# Fitting an antibody to a DUF2325 protein

The surface our binder covers spans helices, a strand and nearby loops of a DUF2325 domain-containing protein from Myxococcia, mixing methionines with positively charged side chains. The binder is an antibody Fv, numbered sequentially along each chain.

Target: MRITLIGGVERNERALSKIAQSLGHELDFHGGHMNGRGVEVMERQIERSDLVLVTTDVNSHTAVMVARNASKRMGRELVMMRSCNPTRFRELLTARATEAKAA

Starting design: VH: QVQLQQSGSEMARPGASVKLPCKASGDSFDDTFIHWVKQRHGHGPEWIGNILPSMSATNYAEKFKNKVTLTVDRSSRTVYMHLSRLTSEDSAVYYCTREAYGWLLGYWGQGTSLTVSS VL: DILMTQTPLSLPVSLGDQASISCRSSQNLQNRNGENFLEWYLQRPGQSPKLLIYKASNRASGVPDRFSGSGSGTDFTLKISRVEAEDLGIYYCFQDFTLYATFGGGTKLEIK

The two are predicted to dock like this:
């Protein structure tokens, strides 16, 4: 899967990328900055994604709403979460692998 | 178990203001939009707006943006709908509803019946 | 705002009949992936609305298979194959494709 994570996660980016790679996924980041090219970049990232993750503890209102609207228009899955640390991210991806296998 | 607790009935005079609570239980309060819906007797429902508790981020239908203010108290897990300058047209049942899986309106409060009269 | 128009306003039936309810939106509710952002709700007397159908044709959890949704774009239909007493009430279509959600005016399903 290609996954885009939207919101502030600066300290964990390398760890999250390694977790994604180890589970066969690609991970892109967007900081939630909506000035200048920020909206255009976010919409492009969402368009190429299978899964969009949006954090709610460190993010902007505009970023959340743009992401929800774009994901809906483009038919991309979006999951909202308080924060995305390495433990939670691994749990999320592992649970999806189990669900896909059971289906 | 997700549950939404609303007051059953509220009474107010024309020109006053009222504050309608919606107390949520269950997981994911902070990350889930709570929506408000107005239903006058004999009419279809009208979407008022929503709030995301973690950010206090609000969206309002144009008709309601100068009538309604949504607020949240995260510590008590309660969303409030503030109605101002009440008239008889504000007499209605007001539902809060919480997004379920897929952003669907799957969890509904029982509604608050607001009566505005002299 | 997207206008949602339902027909008929009232639908008298006998138990066991098939019922068909129409909803038309003023704008296309289909996304680029072919999904239609239209929902159906049932409001029984004295109760809050209950979700029946989402994305035009998917039954919500616990909804009997006698309920089916169809349509795309701007024209949508809810069918009940064999009406039961618990199915009586008012049916609403609903869109949340935009930031500003809207309901249809409703169709009352009642015993003739």
């Amino acid at each position: 899967m290609r996954i885009t994570l939207i919101g502030g996660v600066e300290r964990n980016e390398r760890a999250l990328s390694k977790i994604a790679q180890s589970l066969g996924h690609e991970l892109d980041f967007h900081g939630g900055h909506m000035n200048g090219r920020g909206v255009e970049v976010m919409e492009r990232q969402i368009e190429r994604s299978d899964l969009v993750l949006v954090t709610t503890d460190v993010n902007s209102h505009t970023a959340v709403m743009v992401a929800r609207n774009a994901s809906k228009r483009m038919g991309r899955e979006l999951v909202m979460m308080r924060s995305c640390n390495p433990t939670r991210f691994r749990e999320l991806l592992t649970a999806r692998a189990t669900e896909a296998k059971a289906a | 178990q997700v549950q939404l607790q609303q007051s059953g009935s509220e009474m107010a005079r024309p020109g006053a203001s009222v504050k309608l609570p919606c107390k949520a239980s269950g997981d994911s309060f902070d990350d889930t939009f709570i929506h408000w819906v107005k239903q006058r007797h004999g009419h279809g429902p009208e979407w008022i707006g929503n709030i995301l508790p973690s950010m206090s981020a609000t969206n309002y239908a144009e008709k309601f943006k100068n009538k309604v203010t949504l607020t949240v108290d995260r510590s008590s897990r309660t969303v409030y709908m503030h109605l101002s300058r009440l008239t008889s047209e504000d007499s209605a049942v007001y539902y809060c509803t919480r997004e379920a899986y897929g952003w669907l309106l799957g969890y509904w409060g029982q509604g608050t019946s607001l009566t505005v009269s002299s | 705002d997207i206008l949602m128009t339902q027909t008929p306003l009232s639908l008298p039936v006998s138990l066991g009949d098939q019922a068909s309810i129409s909803c038309r939106s003023s704008q296309n509710l289909q996304n680029r992936n072919g999904e239609n952002f239209l929902e159906w709700y049932l409001q029984r007397p004295g109760q809050s609305p209950k979700l029946l159908i989402y994305k035009a044709s998917n039954r919500a959890s616990g909804v009997p298979d006698r309920f089916s949704g169809s349509g795309s774009g701007t024209d949508f239909t809810l069918k009940i194959s064999r009406v039961e007493a618990e199915d009586l009430g008012i049916y609403y279509c609903f869109q949340d494709f935009t930031l500003y959600a809207t309901f249809g005016g409703g169709t009352k399903l009642e015993i003739k």

Nothing here has been made or tested; all structures and binding effects are predictions. Each variant is built on, and compared with, the best design so far, and only improvements carry forward.

## 1. Heavy-chain A57M + light-chain F97Y

Problem: What does this pair do to predicted affinity?

Solution: It raises it, and both mutations stay. Heavy-chain Ala57 touches only target His61, whereas methionine also reaches Val64 and Met65. Light-chain Tyr97 keeps phenylalanine's contacts with target Lys72 and Arg73. Better hydrophobic coverage may explain the gain, though neither mutation is isolated.

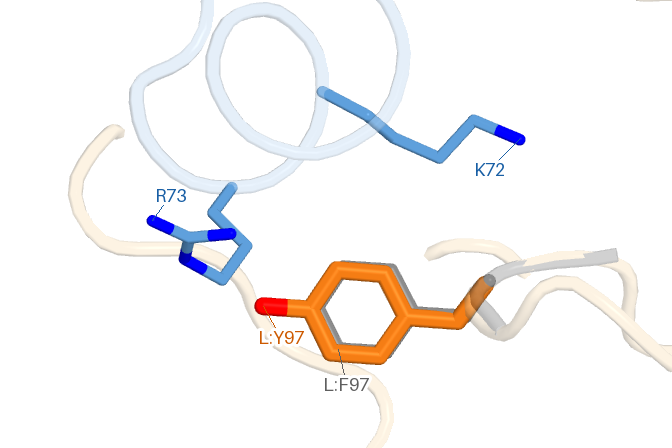
Light-chain F97Y beside target Lys72 and Arg73, with the old side chain gray, the new orange and target residues blue. The close-ups each come from a single predicted structure, whose polar contacts are dashed; a bond that most other predictions lack is treated as absent in the text.

## 2. Heavy-chain Y101R

Problem: A quick check on the prediction: gain, loss or wash?

Solution: A wash. Tyrosine packs against and hydrogen-bonds to target Glu77. Arginine, despite its complementary charge, finds no lasting contact, so that interaction appears dispensable.

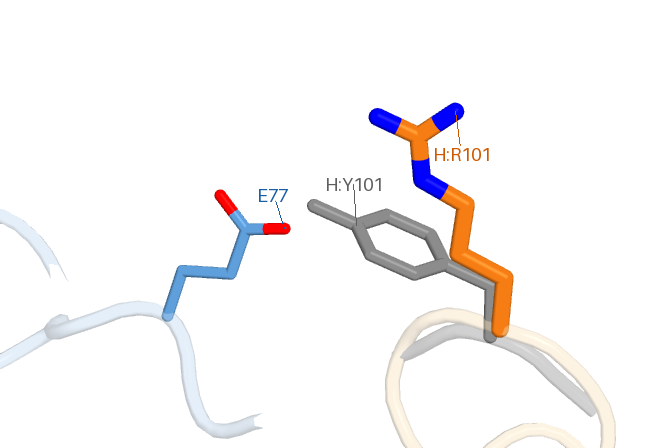
Heavy-chain Y101R with target Glu77.

## 3. Heavy-chain D31Y

Problem: How is this variant expected to fare against the best design so far?

Solution: About equally. Aspartate hydrogen-bonds to target Thr56 and the Arg82 backbone. Tyrosine packs against both instead and retains target Met80 and Met81, perhaps an even trade.

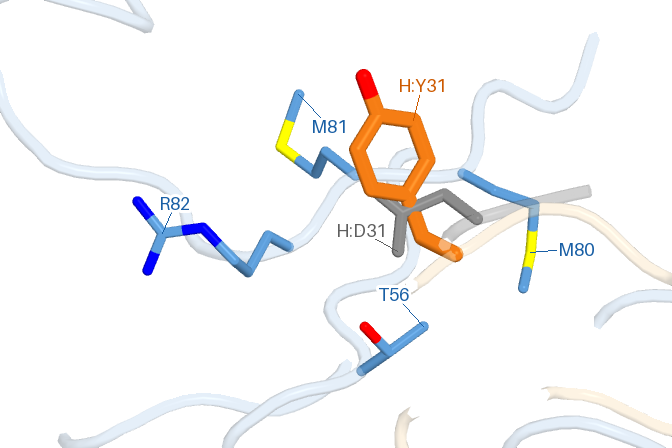
Heavy-chain D31Y with target Thr56, Met80, Met81 and Arg82.

## 4. Heavy-chain F33Y + light-chain F37S

Problem: Good or bad for modelled binding?

Solution: Bad. Heavy-chain Tyr33 still meets target Arg68 and Met80, but light-chain Ser37 loses phenylalanine's contact with target Lys72. Uncovering that lysine's hydrocarbon stem may be costly, although either mutation could contribute.

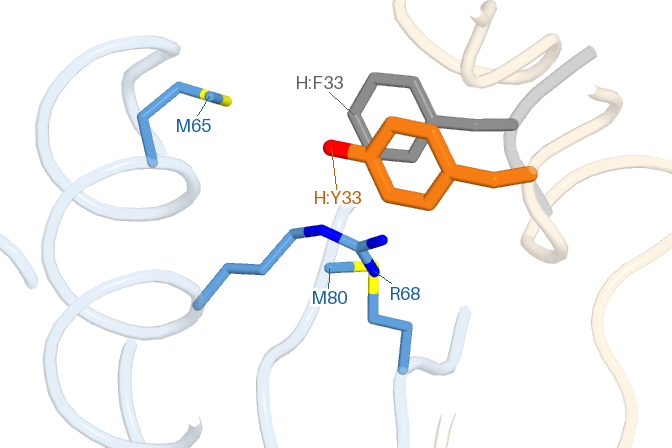
Heavy-chain F33Y with target Met65, Arg68 and Met80.

## 5. Heavy-chain L52S

Problem: After this mutation, does predicted binding go down?

Solution: Yes, it does. Leucine rests against target Met80, which serine hardly reaches, and hydrogen bonds to target Thr56 and Glu77 disappear elsewhere. A small polar group probably covers methionine poorly.

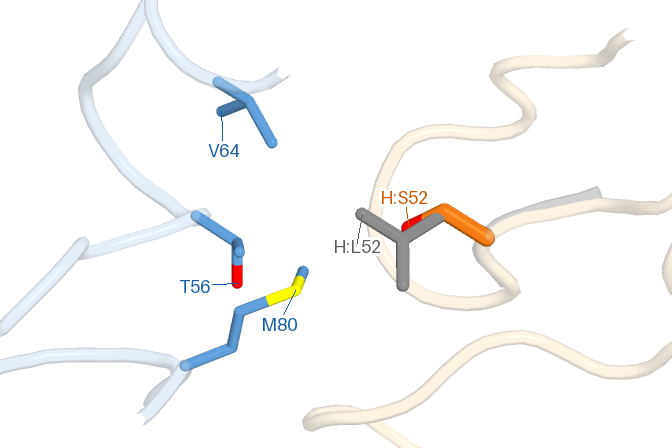
Heavy-chain L52S with target Thr56, Val64 and Met80.

## 6. Light-chain D96N

Problem: What happens to computed affinity?

Solution: It rises, and the mutation stays. Both residues hydrogen-bond to target Lys72 through their backbone, so the contacts do not explain why removing the charge helps.

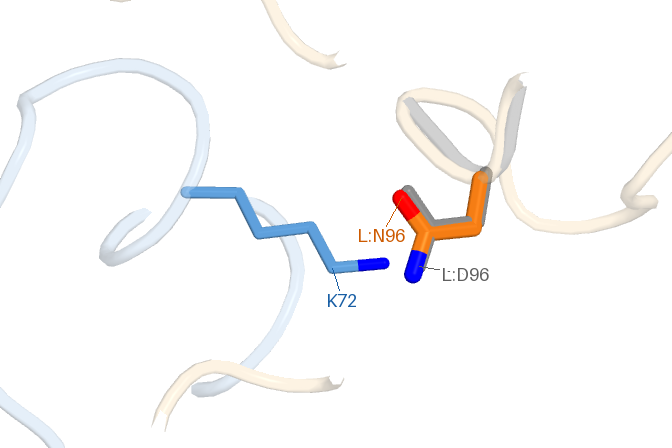
Light-chain D96N with target Lys72.

## 7. Heavy-chain G106A

Problem: Should we expect a gain, a loss or a wash?

Solution: A predicted wash. Neither glycine nor alanine keeps contact with the target, and the extra methyl group seems tolerated.

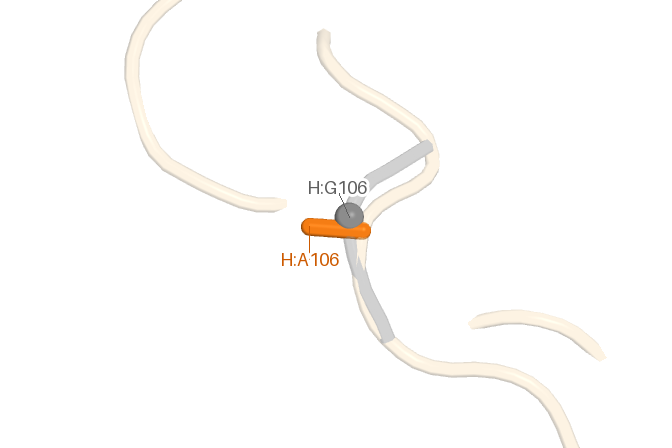
Heavy-chain G106A, with no target residue near enough to draw.

## 8. Heavy-chain M57Y + W103D

Problem: How does this pair fare in the prediction?

Solution: Far worse. Heavy-chain Tyr57 retains target His61 and Val64 but loses Met65. Heavy-chain Asp103 replaces tryptophan's packing against target Ser71 and Lys72 with a salt bridge to that lysine. Charge pairing apparently cannot repay the combined loss of packing.

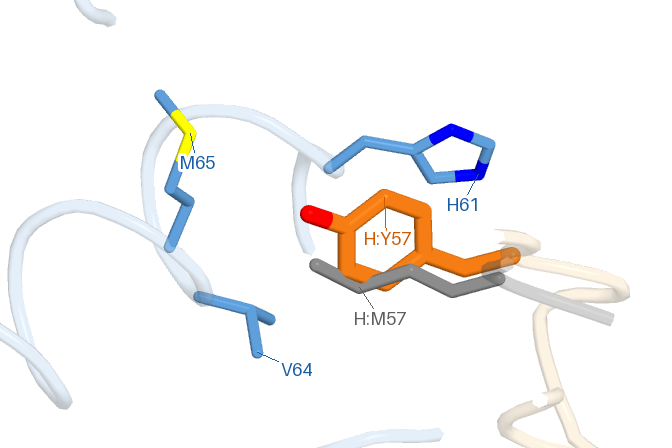
Heavy-chain M57Y with target His61, Val64 and Met65.

## 9. Heavy-chain F33S + light-chain R32K

Problem: Is this good or bad for predicted binding?

Solution: Bad. Heavy-chain Ser33 only grazes target Arg68, where phenylalanine packs. Light-chain Lys32 keeps the backbone bond to target Arg73 but loses arginine's salt bridge to target Glu47. This variant cannot separate the two losses.

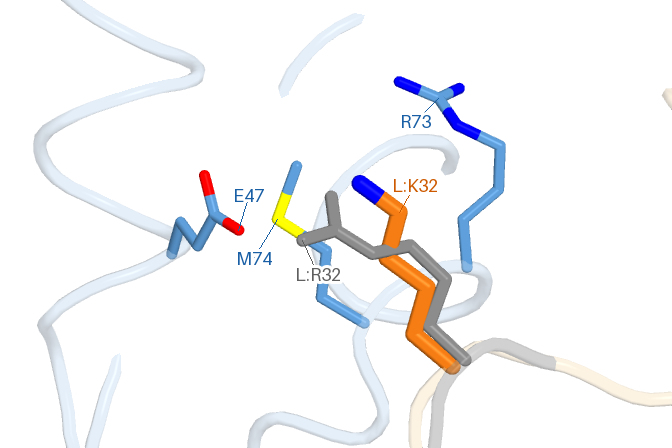
Light-chain R32K with target Glu47, Arg73 and Met74.

## 10. Light-chain N31I + N33D

Problem: Does modelled binding drop after these mutations?

Solution: Yes, it drops. Isoleucine cannot make asparagine's side-chain hydrogen bond to the backbone of target Lys72. Light-chain position 33 goes from glancing contacts to a salt bridge with target Arg76, seemingly too little compensation.

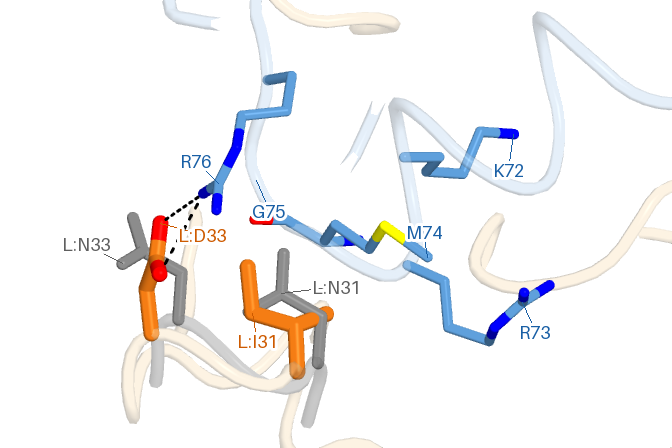
Light-chain N31I + N33D with target Lys72 through Arg76.

## 11. Heavy-chain D31E + E99Y

Problem: What do these mutations do to expected affinity?

Solution: They lower it sharply. Heavy-chain Glu31 loses the hydrogen bonds to target Thr56 and Arg82, and heavy-chain Tyr99 loses the salt bridge to target Arg68. Since D31Y sheds those hydrogen bonds harmlessly, the salt bridge is the likelier cause, though unproven.

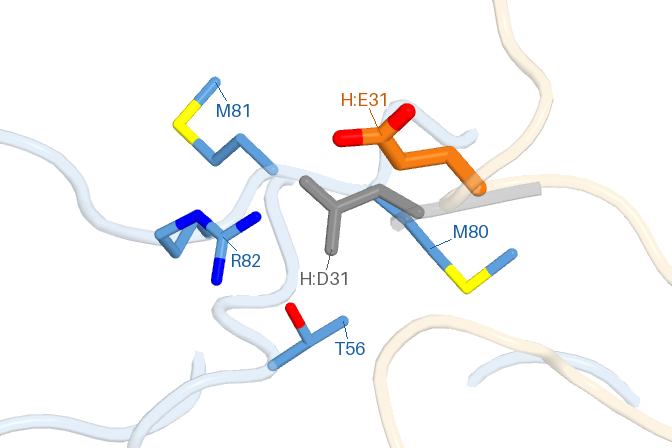
Heavy-chain D31E with target Thr56, Met80, Met81 and Arg82.

## 12. Heavy-chain L52W

Problem: Gain, loss or wash for computed binding?

Solution: A loss. Tryptophan keeps target Met80 and adds Thr56, but heavy-chain Asp31 loses its contacts with target Thr56, Met81 and Arg82. The bulky ring may crowd the neighbouring loop.

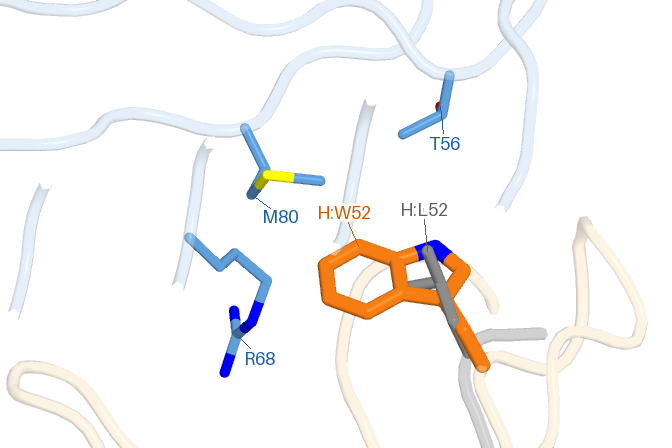
Heavy-chain L52W with target Thr56, Arg68 and Met80.

## 13. Light-chain R32D + Y97F

Problem: How does predicted binding compare with the best design so far?

Solution: It is about equal. Light-chain Asp32 loses target Glu47 and Met74 but keeps the backbone bond to Arg73. Light-chain Phe97 loses target Arg73 and only brushes Lys72. The salt bridge looks optional, which points toward heavy-chain F33S as the trouble in variant 9.

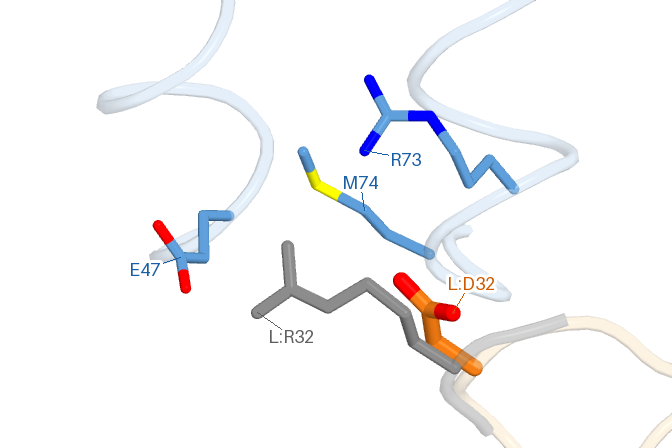
Light-chain R32D with target Glu47, Arg73 and Met74.

## 14. Heavy-chain M55L + Y101W

Problem: Good or bad for expected binding?

Solution: Neither. Heavy-chain Leu55 keeps the backbone bond to target His61 but packs less widely, and heavy-chain Trp101 loses target Glu77. New contacts elsewhere, including a salt bridge from heavy-chain Asp30 to target Arg82, may compensate.

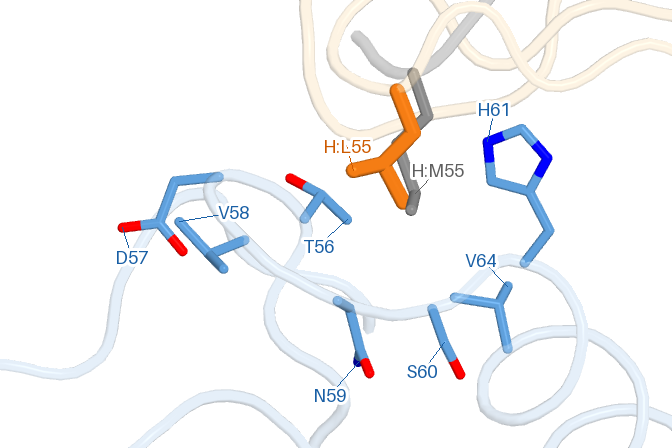
Heavy-chain M55L with target Thr56, Asn59, Ser60, His61 and Val64.

## 15. Heavy-chain D31S + S54G

Problem: With these mutations, does predicted binding go down?

Solution: No, it goes up, and both stay. Both positions give up hydrogen bonds to target Thr56, against which heavy-chain Leu52 now packs. Heavy-chain Ser31 also loses target Arg82 but retains Met80 and Met81. Smaller residues may let the loops settle better, though the credit belongs to the pair.

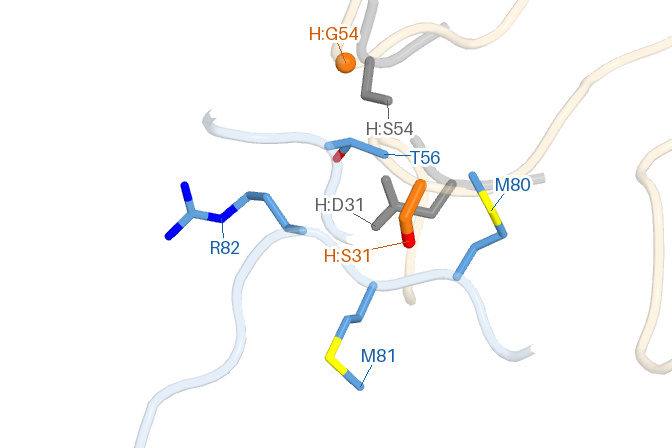
Heavy-chain D31S + S54G with target Thr56, Met80, Met81 and Arg82.

## 16. Light-chain N31D

Problem: What does this mutation do to modelled affinity?

Solution: It lowers it greatly. Asparagine hydrogen-bonds to the backbone of target Lys72 and lies against Arg73; aspartate touches target Gly75 instead. An amide can donate a hydrogen bond to a backbone carbonyl. Neither aspartate nor the isoleucine of variant 10 can, suggesting that this site needs a donor.

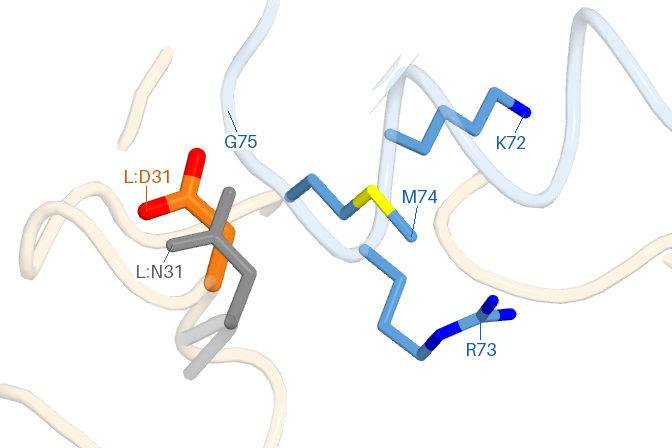
Light-chain N31D with target Lys72 through Gly75.

## 17. Light-chain Y97L + L99E

Problem: Is the prediction a gain, a loss or a wash?

Solution: A wash. Light-chain Leu97 scarcely reaches target Lys72, where tyrosine packs. Light-chain Glu99 keeps target Met65 and adds a salt bridge to Arg68. The effects may cancel, or both may be small.

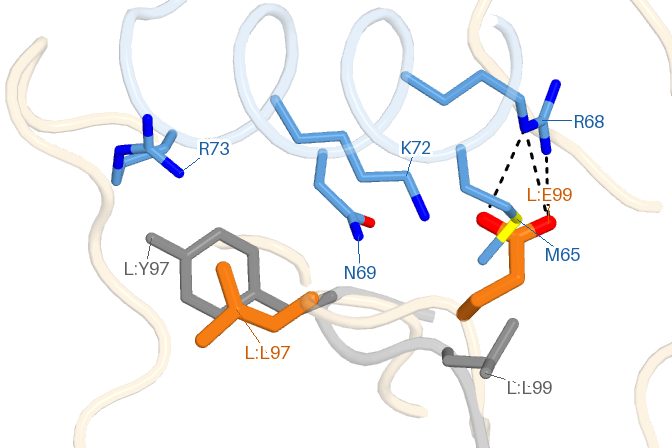
Light-chain Y97L + L99E with target Met65, Arg68, Asn69, Lys72 and Arg73.

## What does this target want?

The best design overall is variant 15, predicted to bind far better than the start. It carries heavy-chain D31S + S54G + A57M and light-chain D96N + F97Y.

Final design: VH: QVQLQQSGSEMARPGASVKLPCKASGDSFDSTFIHWVKQRHGHGPEWIGNILPGMSMTNYAEKFKNKVTLTVDRSSRTVYMHLSRLTSEDSAVYYCTREAYGWLLGYWGQGTSLTVSS VL: DILMTQTPLSLPVSLGDQASISCRSSQNLQNRNGENFLEWYLQRPGQSPKLLIYKASNRASGVPDRFSGSGSGTDFTLKISRVEAEDLGIYYCFQNYTLYATFGGGTKLEIK

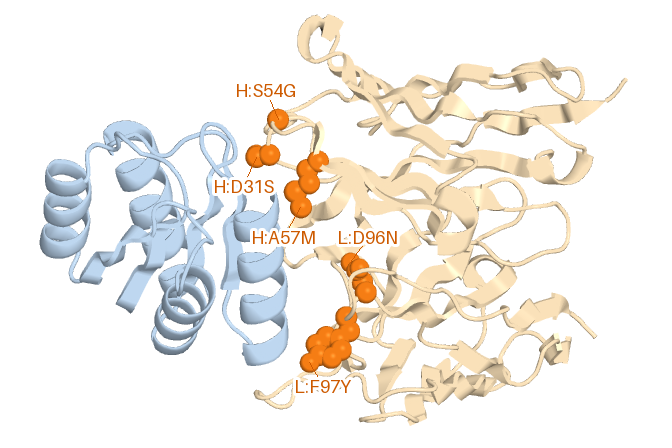
The final complex, with the target pale blue, the binder pale orange and side chains that differ from the start as orange spheres.

Single mutations give the clearest lessons. The predictions favor asparagine at light-chain 31, bonding to the target backbone, and asparagine over aspartate at light-chain 96. At heavy-chain 52, they favor a medium-sized hydrophobic residue against target Met80, with both serine and tryptophan doing worse.

Paired mutations give less certain support for heavy-chain Met57 over target Val64 and Met65, heavy-chain Glu99 opposite target Arg68, and small residues at heavy-chain 31 and 54. They also favor aromatic rings at heavy-chain 33 and 103 and light-chain 37, lying along target Arg68 and Lys72. Heavy-chain 55, 101 and 106 and light-chain 32 appear more forgiving.

Avoid adding acids merely because this surface is positively charged: no variant that gains a salt bridge improves predicted binding. The predictions favor preserving the packing and the hydrogen bonds to the backbone of target Lys72 and Arg73.